A nanobody against succinate dehydrogenase from Rhodobacterales

The starting design is a nanobody that sits with all three CDR loops against a mostly helical face of its target, a succinate dehydrogenase sequence from Rhodobacterales.

Target: MLRALAIGLTAVSLSGCVTDGIVQDTSREAAKRVVTPIVVDKFPGGNTEAYSNCIIDNATTDEIFSLAKAAVTGVDQSTVNTVVTISTRGDTLKCFLKAELGSVTG

Starting nanobody: QVQLVESGGGLVQAGGSLTLSCVASGRAFSILPIGWFRQAPGKEREFVAAINRLLGKTNYADSVKGRFTISRDDAKNTVYLQMNSLKPEETAVYYCAAFATGDDYYSADIVDYWGQGTQVTVSS

Modelled complex:
């Protein structure tokens, strides 16, 4: 009863100090699954893995959750707009450029 | 590596028109905003126009709005600057530029890549 609920909470991980990091990591992987096909479409021939990582790394927490939600609810135009918004940030553009220049230099 | 090559500069009469081209190499064409700056004799480089493919936005300096048009041809990796109603004070070296910025503010300090420049001379 209450013992089983307490064990379940412990197994899911208690909460406050760990939950934010765990929820973000899970949400980042779900967000990345959403972002990757959009990157293929918007950047044909680009370094898809690196660009997806660049986008995830430069997204705000709210954007990560929004993208992760689209893994369940489905991708729509607002999802694509979110990816474009992140992709046009200066830090994201620099990340893309590093991926392109780094792959050439090896 | 990113290379930007300008062409189309020359001598034109005041009131005339000229089209500049910038061929961009590599994936910088597909990911970075690309634009134009100009440098008149004795002056600093000043922003003219930029185009951002991902946002679908163009930006113009106030002094050229309504007379200049920036566009792109993705098949040729080329950005064009159509300059109409040219004035003698627009005599300058025009530089193609590429930027890693998400802002609408374009200054020479934020340019990551410059072309070699093409001279435009507008005579009276």
């Amino acid at each position: 009863m209450l013992r089983a609920l307490a064990i379940g909470l412990t197994a899911v991980s208690l909460s406050g100090c760990v939950t934010d990091g765990i929820v973000q990591d899970t949400s980042r992987e779900a967000a990345k699954r959403v972002v990757t096909p959009i990157v293929v479409d918007k950047f044909p021939g680009g370094n898809t893995e690196a660009y997806s990582n660049c986008i995830i790394d430069n997204a705000t927490t709210d954007e990560i959750f929004s993208l992760a939600k689209a893994a369940v609810t489905g991708v729509d135009q607002s999802t694509v707009n979110t990816v474009v918004t992140i992709s046009t940030r200066g830090d994201t553009l620099k990340c893309f450029l590093k991926a392109e220049l780094g792959s050439v230099t090896g | 590596q990113v290379q930007l090559v300008e062409s189309g500069g020359g001598l034109v009469q005041a009131g005339g028109s000229l089209t500049l081209s910038c061929v961009a190499s590599g994936r910088a064409f597909s990911i970075l905003p690309i634009g134009w700056f100009r440098q008149a004799p004795g002056k600093e480089r000043e922003f003219v126009a930029a185009i951002n493919r991902l946002l679908g936005k163009t930006n113009y300096a106030d002094s050229v709005k309504g007379r200049f048009t920036i566009s792109r041809d993705d098949a040729k990796n080329t950005v064009y600057l159509q300059m109409n109603s040219l004035k003698p004070e627009e005599t300058a070296v025009y530089y193609c530029a590429a930027f890693a910025t998400g802002d609408d503010y374009y200054s020479a300090d934020i340019v990551d890549y410059w072309g070699q420049g093409t001279q435009v001379t507008v005579s009276s």

Residues are numbered sequentially along each chain, not by an antibody scheme. In CDR1, R27 forms a salt bridge with target E100 and a hydrogen bond to the backbone of target G45, while I31 packs against the target's aromatic Y51 and F96. In CDR2, R53 hydrogen-bonds to the backbone of target K42, L54 rests on target F43 and T88, and L55 also meets T88. In CDR3, A100 lies against target K94 and Y113 against target L97.

All structures and outcomes here are computed predictions, and none has been checked by experiment. Each trial mutates the baseline, meaning the best design so far, and is compared with it.

Trial 1, L32G + F99L, is predicted to diminish binding. Binder L32 and F99 each only graze target L93, and once both are made smaller the nanobody has no reliable pose. Such light contacts do little to explain the result, though these side chains may help hold their own loops in shape.

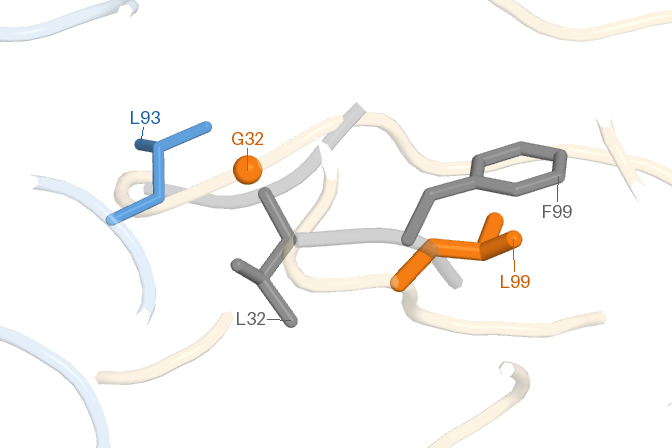
L32G + F99L beside target L93, with old side chains in gray, new ones in orange and target residues in blue. The close-ups each come from a single predicted structure, whose polar contacts are dashed; the text counts only contacts that most of the models share.

Trial 2 tries L32W + Y113F, and predicted affinity decreases. Tryptophan adds considerable bulk where leucine brushed target L93, while phenylalanine keeps the ring that lay on target L97 but drops its hydroxyl. The variant cannot be placed with confidence, so crowding at position 32 is only a guess.

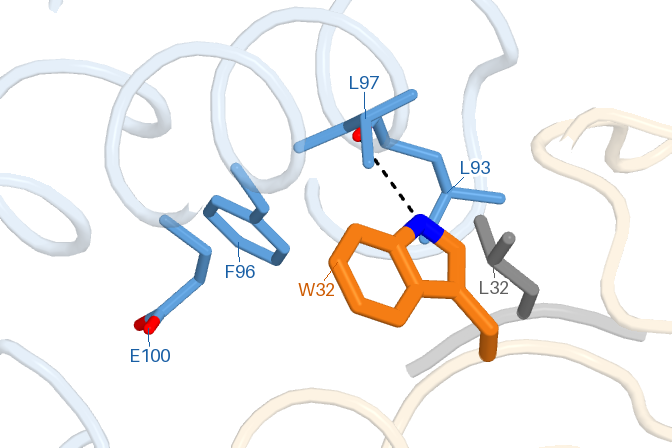
L32W with target L93, F96, L97 and E100.

In trial 3, R27M + P33L is predicted to impair binding severely. Methionine can make neither arginine's salt bridge to target E100 nor its side-chain hydrogen bond to target G45. Replacing P33, which lightly touches target L93, also frees the CDR1 backbone from proline's constraint. No dependable pose emerges, and either mutation could be responsible.

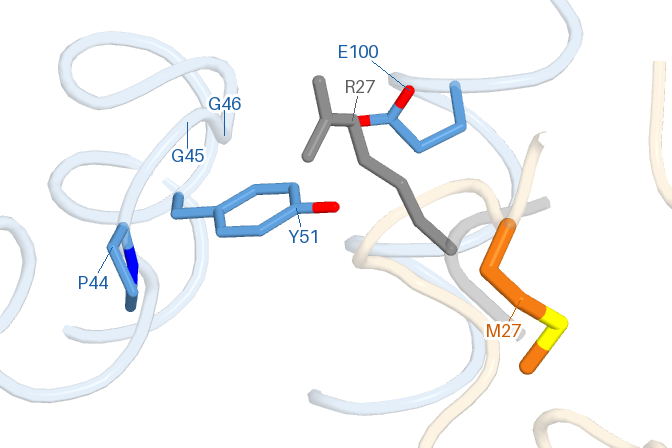
R27M with target P44, G45, G46, Y51 and E100.

Trial 4, L32I + Y113R, is predicted to destabilize the complex. Isoleucine moves a branch closer to the backbone near target L93, and arginine brings a charge to a position that packed on the nonpolar target L97. That looks like a chemical mismatch, but the pose is too uncertain to confirm it.

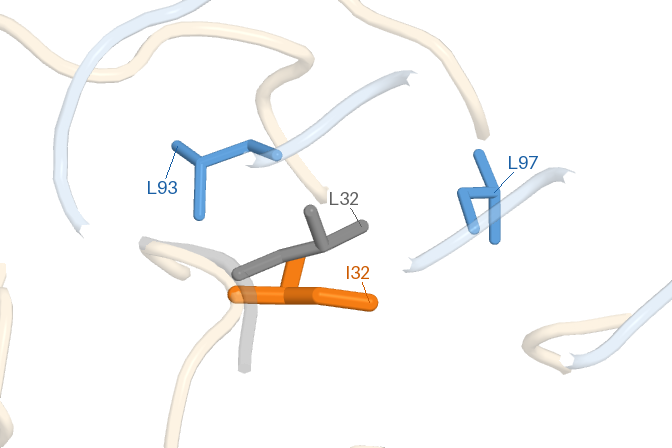
L32I near target L93 and L97, with the variant laid onto the baseline's pose.

With T101L + G102R in trial 5, predicted affinity decreases. These small CDR3 residues skim the target, T101 at T88, G90 and L93, and G102 at T88, R89 and G90. The variant has no trustworthy pose. Larger side chains may not fit here, and the new arginine could be repelled by target R89.

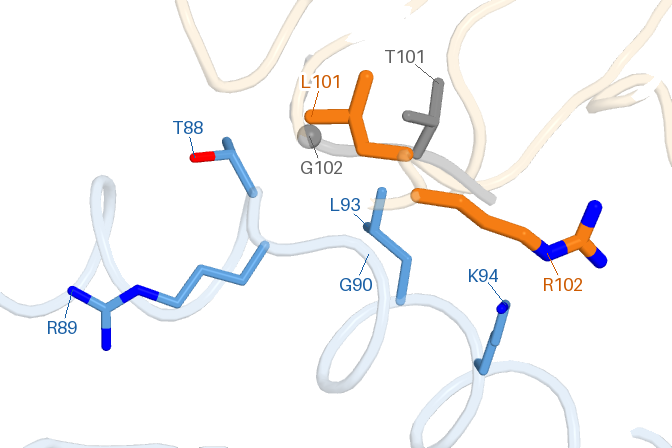
T101L + G102R near target T88, R89, G90, L93 and K94, with the variant laid onto the baseline's pose.

Trial 6, R27Y + N52Q, is predicted to boost binding. Tyrosine gives up arginine's salt bridge and hydrogen bond, and instead packs against target L97 and E100. The longer glutamine settles onto target T88, which asparagine hardly reached, and binder L32 now packs on L97 too. The added packing plausibly outweighs the lost polar bonds, which are often worth little when exposed to water. Both mutations enter the baseline.

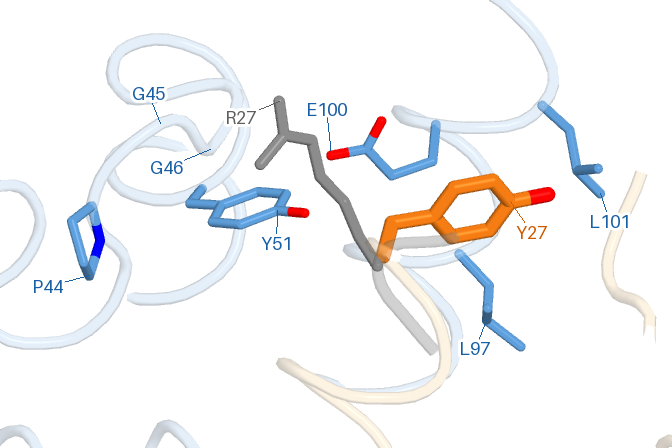
R27Y with target P44, G45, G46, Y51, L97, E100 and L101.

Trial 7 introduces S30V + I31L, which is predicted to impair binding. Valine packs on target F43, where serine made only glancing contact. In the baseline, I31 spans target F43, Y51, F96 and L97, and leucine keeps the aromatic partners but loses L97. Isoleucine's shape may suit this patch better, although the two mutations cannot be judged separately.

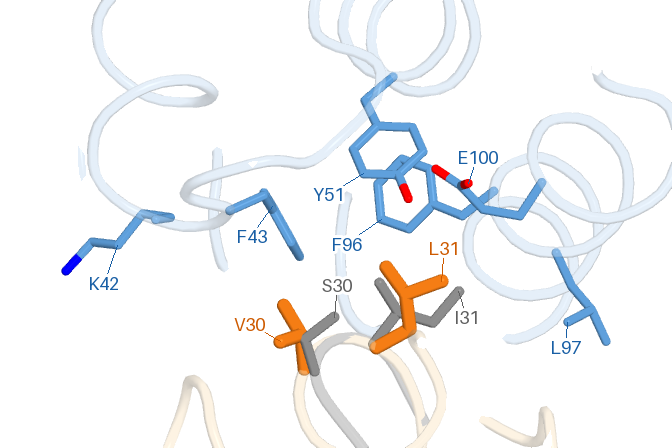
S30V + I31L with target K42, F43, Y51, F96, L97 and E100.

In trial 8, A100V + T101G lowers predicted affinity. Valine meets the same target residues as alanine, L93 and K94, while glycine stays in faint contact with target T88 and L93 and loses G90. Binder Y27 even gains packing on target L101. The contacts offer no clear cause, though valine may be a tight fit or glycine may loosen CDR3.

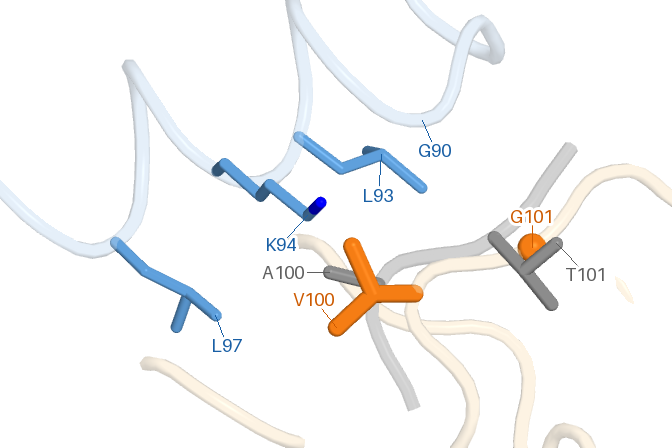
A100V + T101G with target G90, L93, K94 and L97.

Trial 9, Y27R + A100V, is predicted to destabilize the complex greatly. It removes the ring from target L97 and E100 and again enlarges the residue facing target L93 and K94. No convincing pose remains. Since A100V was compatible with a pose in trial 8, the loss of tyrosine is a likely contributor, although the starting design did dock with arginine there.

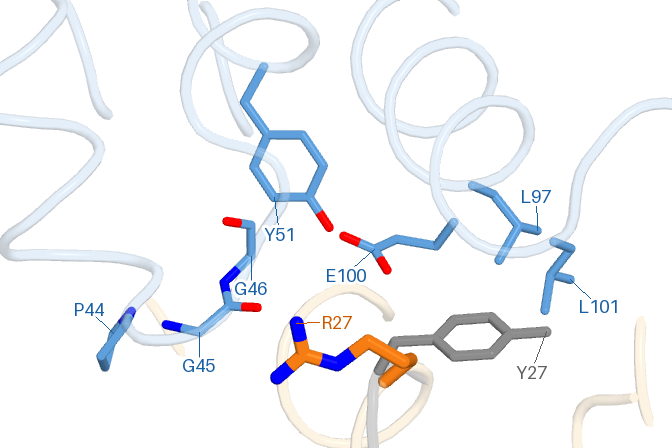
Y27R with target P44, G45, G46, Y51, L97, E100 and L101.

Trial 10 makes S30L + T101S, and predicted affinity increases. Leucine turns a marginal contact with target F43 into proper packing, a natural pairing of an aliphatic side chain with an aromatic ring. Serine still skims target G90 and L93 but leaves T88, and binder Y27 extends to target L101. Covering F43 is an appealing explanation, yet valine also packed there in trial 7, so side-chain shape or the partner mutation must matter too. Both mutations are carried forward.

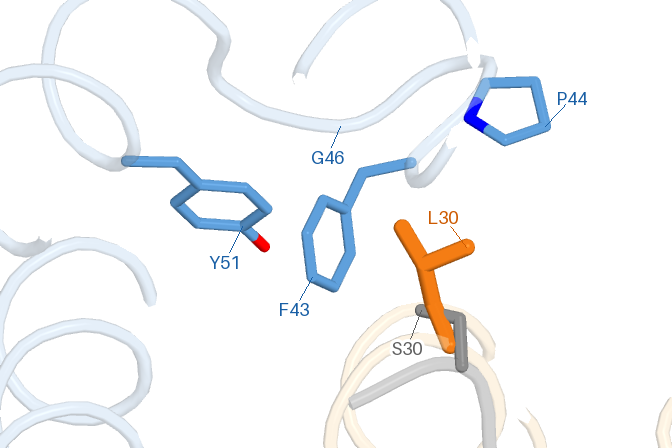
S30L with target F43, P44, G46 and Y51.

In trial 11, L30G + Y113W is predicted to diminish binding sharply. Without a side chain, position 30 scarcely reaches target F43. Tryptophan packs on target L97 as tyrosine did, but binder A100 loses its packing on target L93. Uncovering F43 is probably costly, and the larger ring may also shift CDR3.

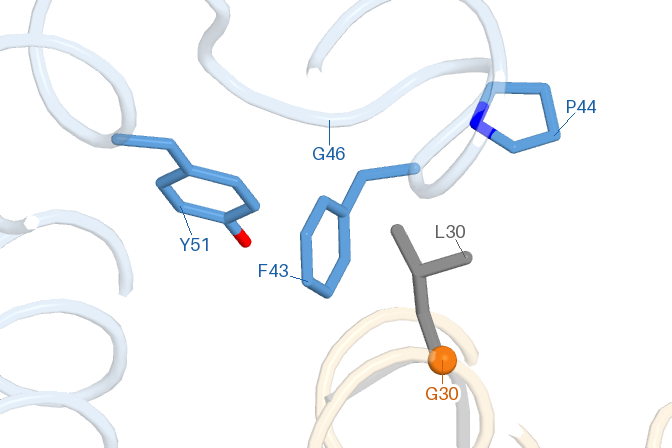
L30G with target F43, P44, G46 and Y51.

Trial 12, L30I + R53W, brings a large decrease in predicted affinity. Isoleucine only brushes target F43, P44 and G46, where leucine sat firmly on F43. Tryptophan does pack on F43, and binder L54 gains target V84, but arginine's hydrogen bond to the backbone of target K42 is gone. The new nonpolar contacts apparently fail to replace what is lost.

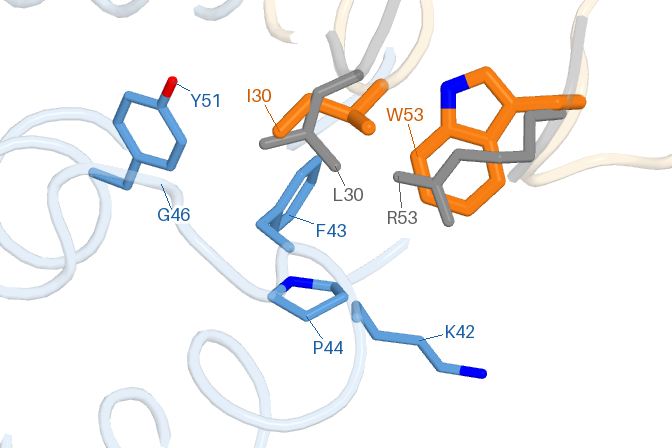
L30I + R53W with target K42, F43, P44, G46 and Y51.

In trial 13, Y27H + L32Y is predicted to impair binding heavily. Binder Y27 covers target L97, E100 and L101, with L32 also resting on L97. Histidine offers a smaller, more polar ring, while tyrosine at position 32 needs more room than leucine. The variant finds no secure pose, perhaps because both contacts with L97 are disturbed together.

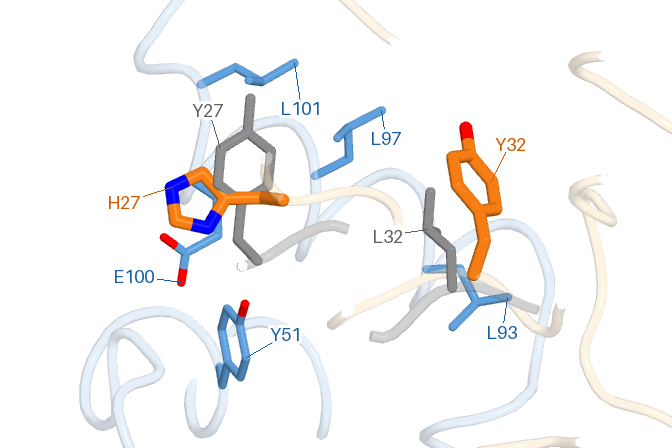
Y27H + L32Y with target Y51, L93, L97, E100 and L101.

Trial 14, L30K + R53K, is predicted to destabilize the complex substantially. Lysine at position 30 only grazes target F43, G45 and G46. Lysine at position 53 loses the hydrogen bond to target K42 and makes no lasting contact at all. Positive charge alone thus seems insufficient at 53, where arginine's reach and multiple hydrogen-bond donors may be what counts.

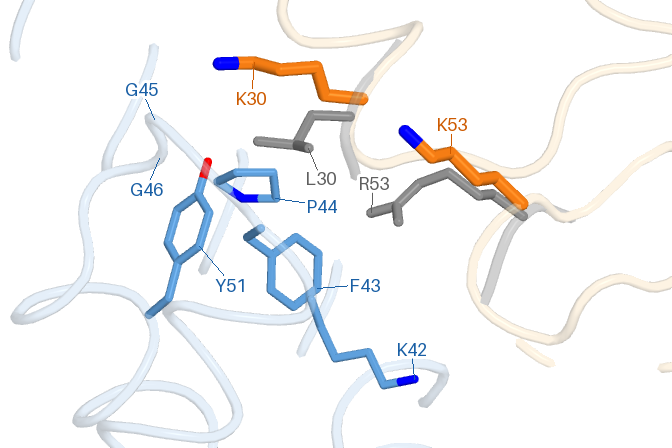
L30K + R53K with target K42, F43, P44, G45, G46 and Y51.

Trial 15, A28T + Y113M, is predicted to improve binding. Neither alanine nor threonine at position 28 holds a contact with the target. Methionine touches target L97 more lightly than tyrosine did, and neighboring binder D112 now packs there. Meanwhile, binder Y27 loses target L101 and binder I31 loses L97. These contacts do not readily explain the gain, which may come from a subtle resettling of the loops. The pair joins the baseline.

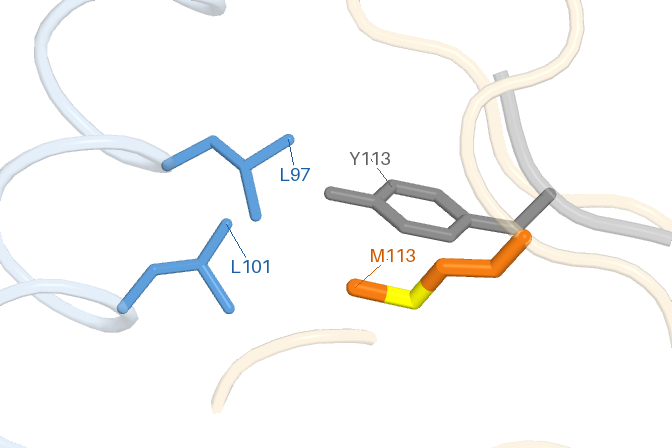
Y113M with target L97 and L101.

With R53W + F99V in trial 16, predicted affinity decreases. The hydrogen bond to target K42 disappears, and tryptophan makes only slight contact with target F43. Valine grazes target L93 much as phenylalanine did. Binder I31 and M113 gain packing on target L97, while binder L55 loses target V84. As in trials 12 and 14, a predicted loss accompanies the removal of R53, which suggests that its backbone hydrogen bond matters.

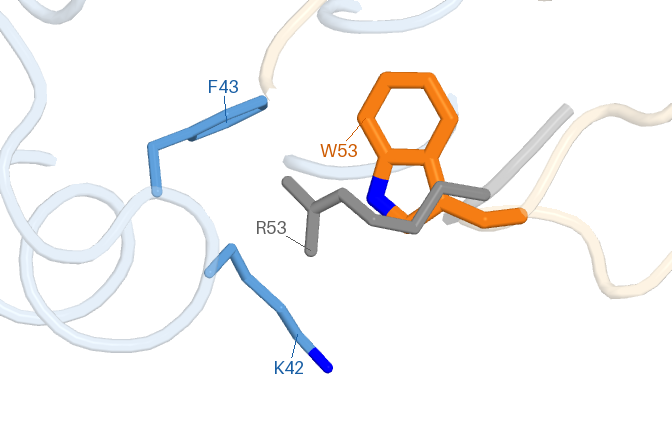
R53W with target K42 and F43.

The best design overall is the baseline from trial 15, which carries R27Y + A28T + S30L + N52Q + T101S + Y113M. Its predicted affinity is far higher than that of the starting design, and its interface is modelled with confidence.

Final nanobody: QVQLVESGGGLVQAGGSLTLSCVASGYTFLILPIGWFRQAPGKEREFVAAIQRLLGKTNYADSVKGRFTISRDDAKNTVYLQMNSLKPEETAVYYCAAFASGDDYYSADIVDMWGQGTQVTVSS

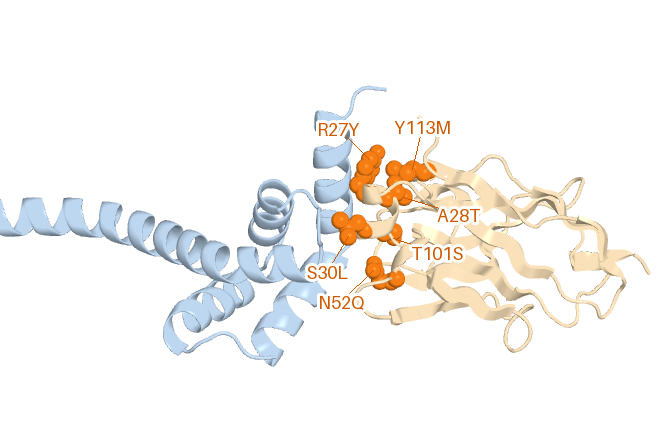
The whole final complex, with the target in pale blue, the binder in pale orange and side chains that differ from the start as orange spheres.

The predictions favor a binder that covers this target's nonpolar surface with well-fitted side chains and keeps a polar anchor beside it. In CDR1, that means tyrosine at 27 against target E100, leucine at 30 on target F43, and isoleucine at 31 among target F43, Y51 and F96. Binder L32 and P33 extend the coverage to target L97 and L93. In CDR2, they favor arginine at 53 for the backbone of target K42 and glutamine at 52 on target T88, with leucines at 54 and 55 spanning target K42, F43, V84 and T88. In CDR3, they favor small residues at 100 to 102, with alanine at 100 against target L93 and K94. Binder D112 packs on target L97, and position 113 does not appear to need a ring.

The predictions argue against replacing L32 or R53, trading L30 for glycine, isoleucine or lysine, exchanging Y27 for arginine or histidine, and adding bulk at 100 to 102. Because every mutation was tried with a partner, these preferences are inferences, best supported where several trials agree.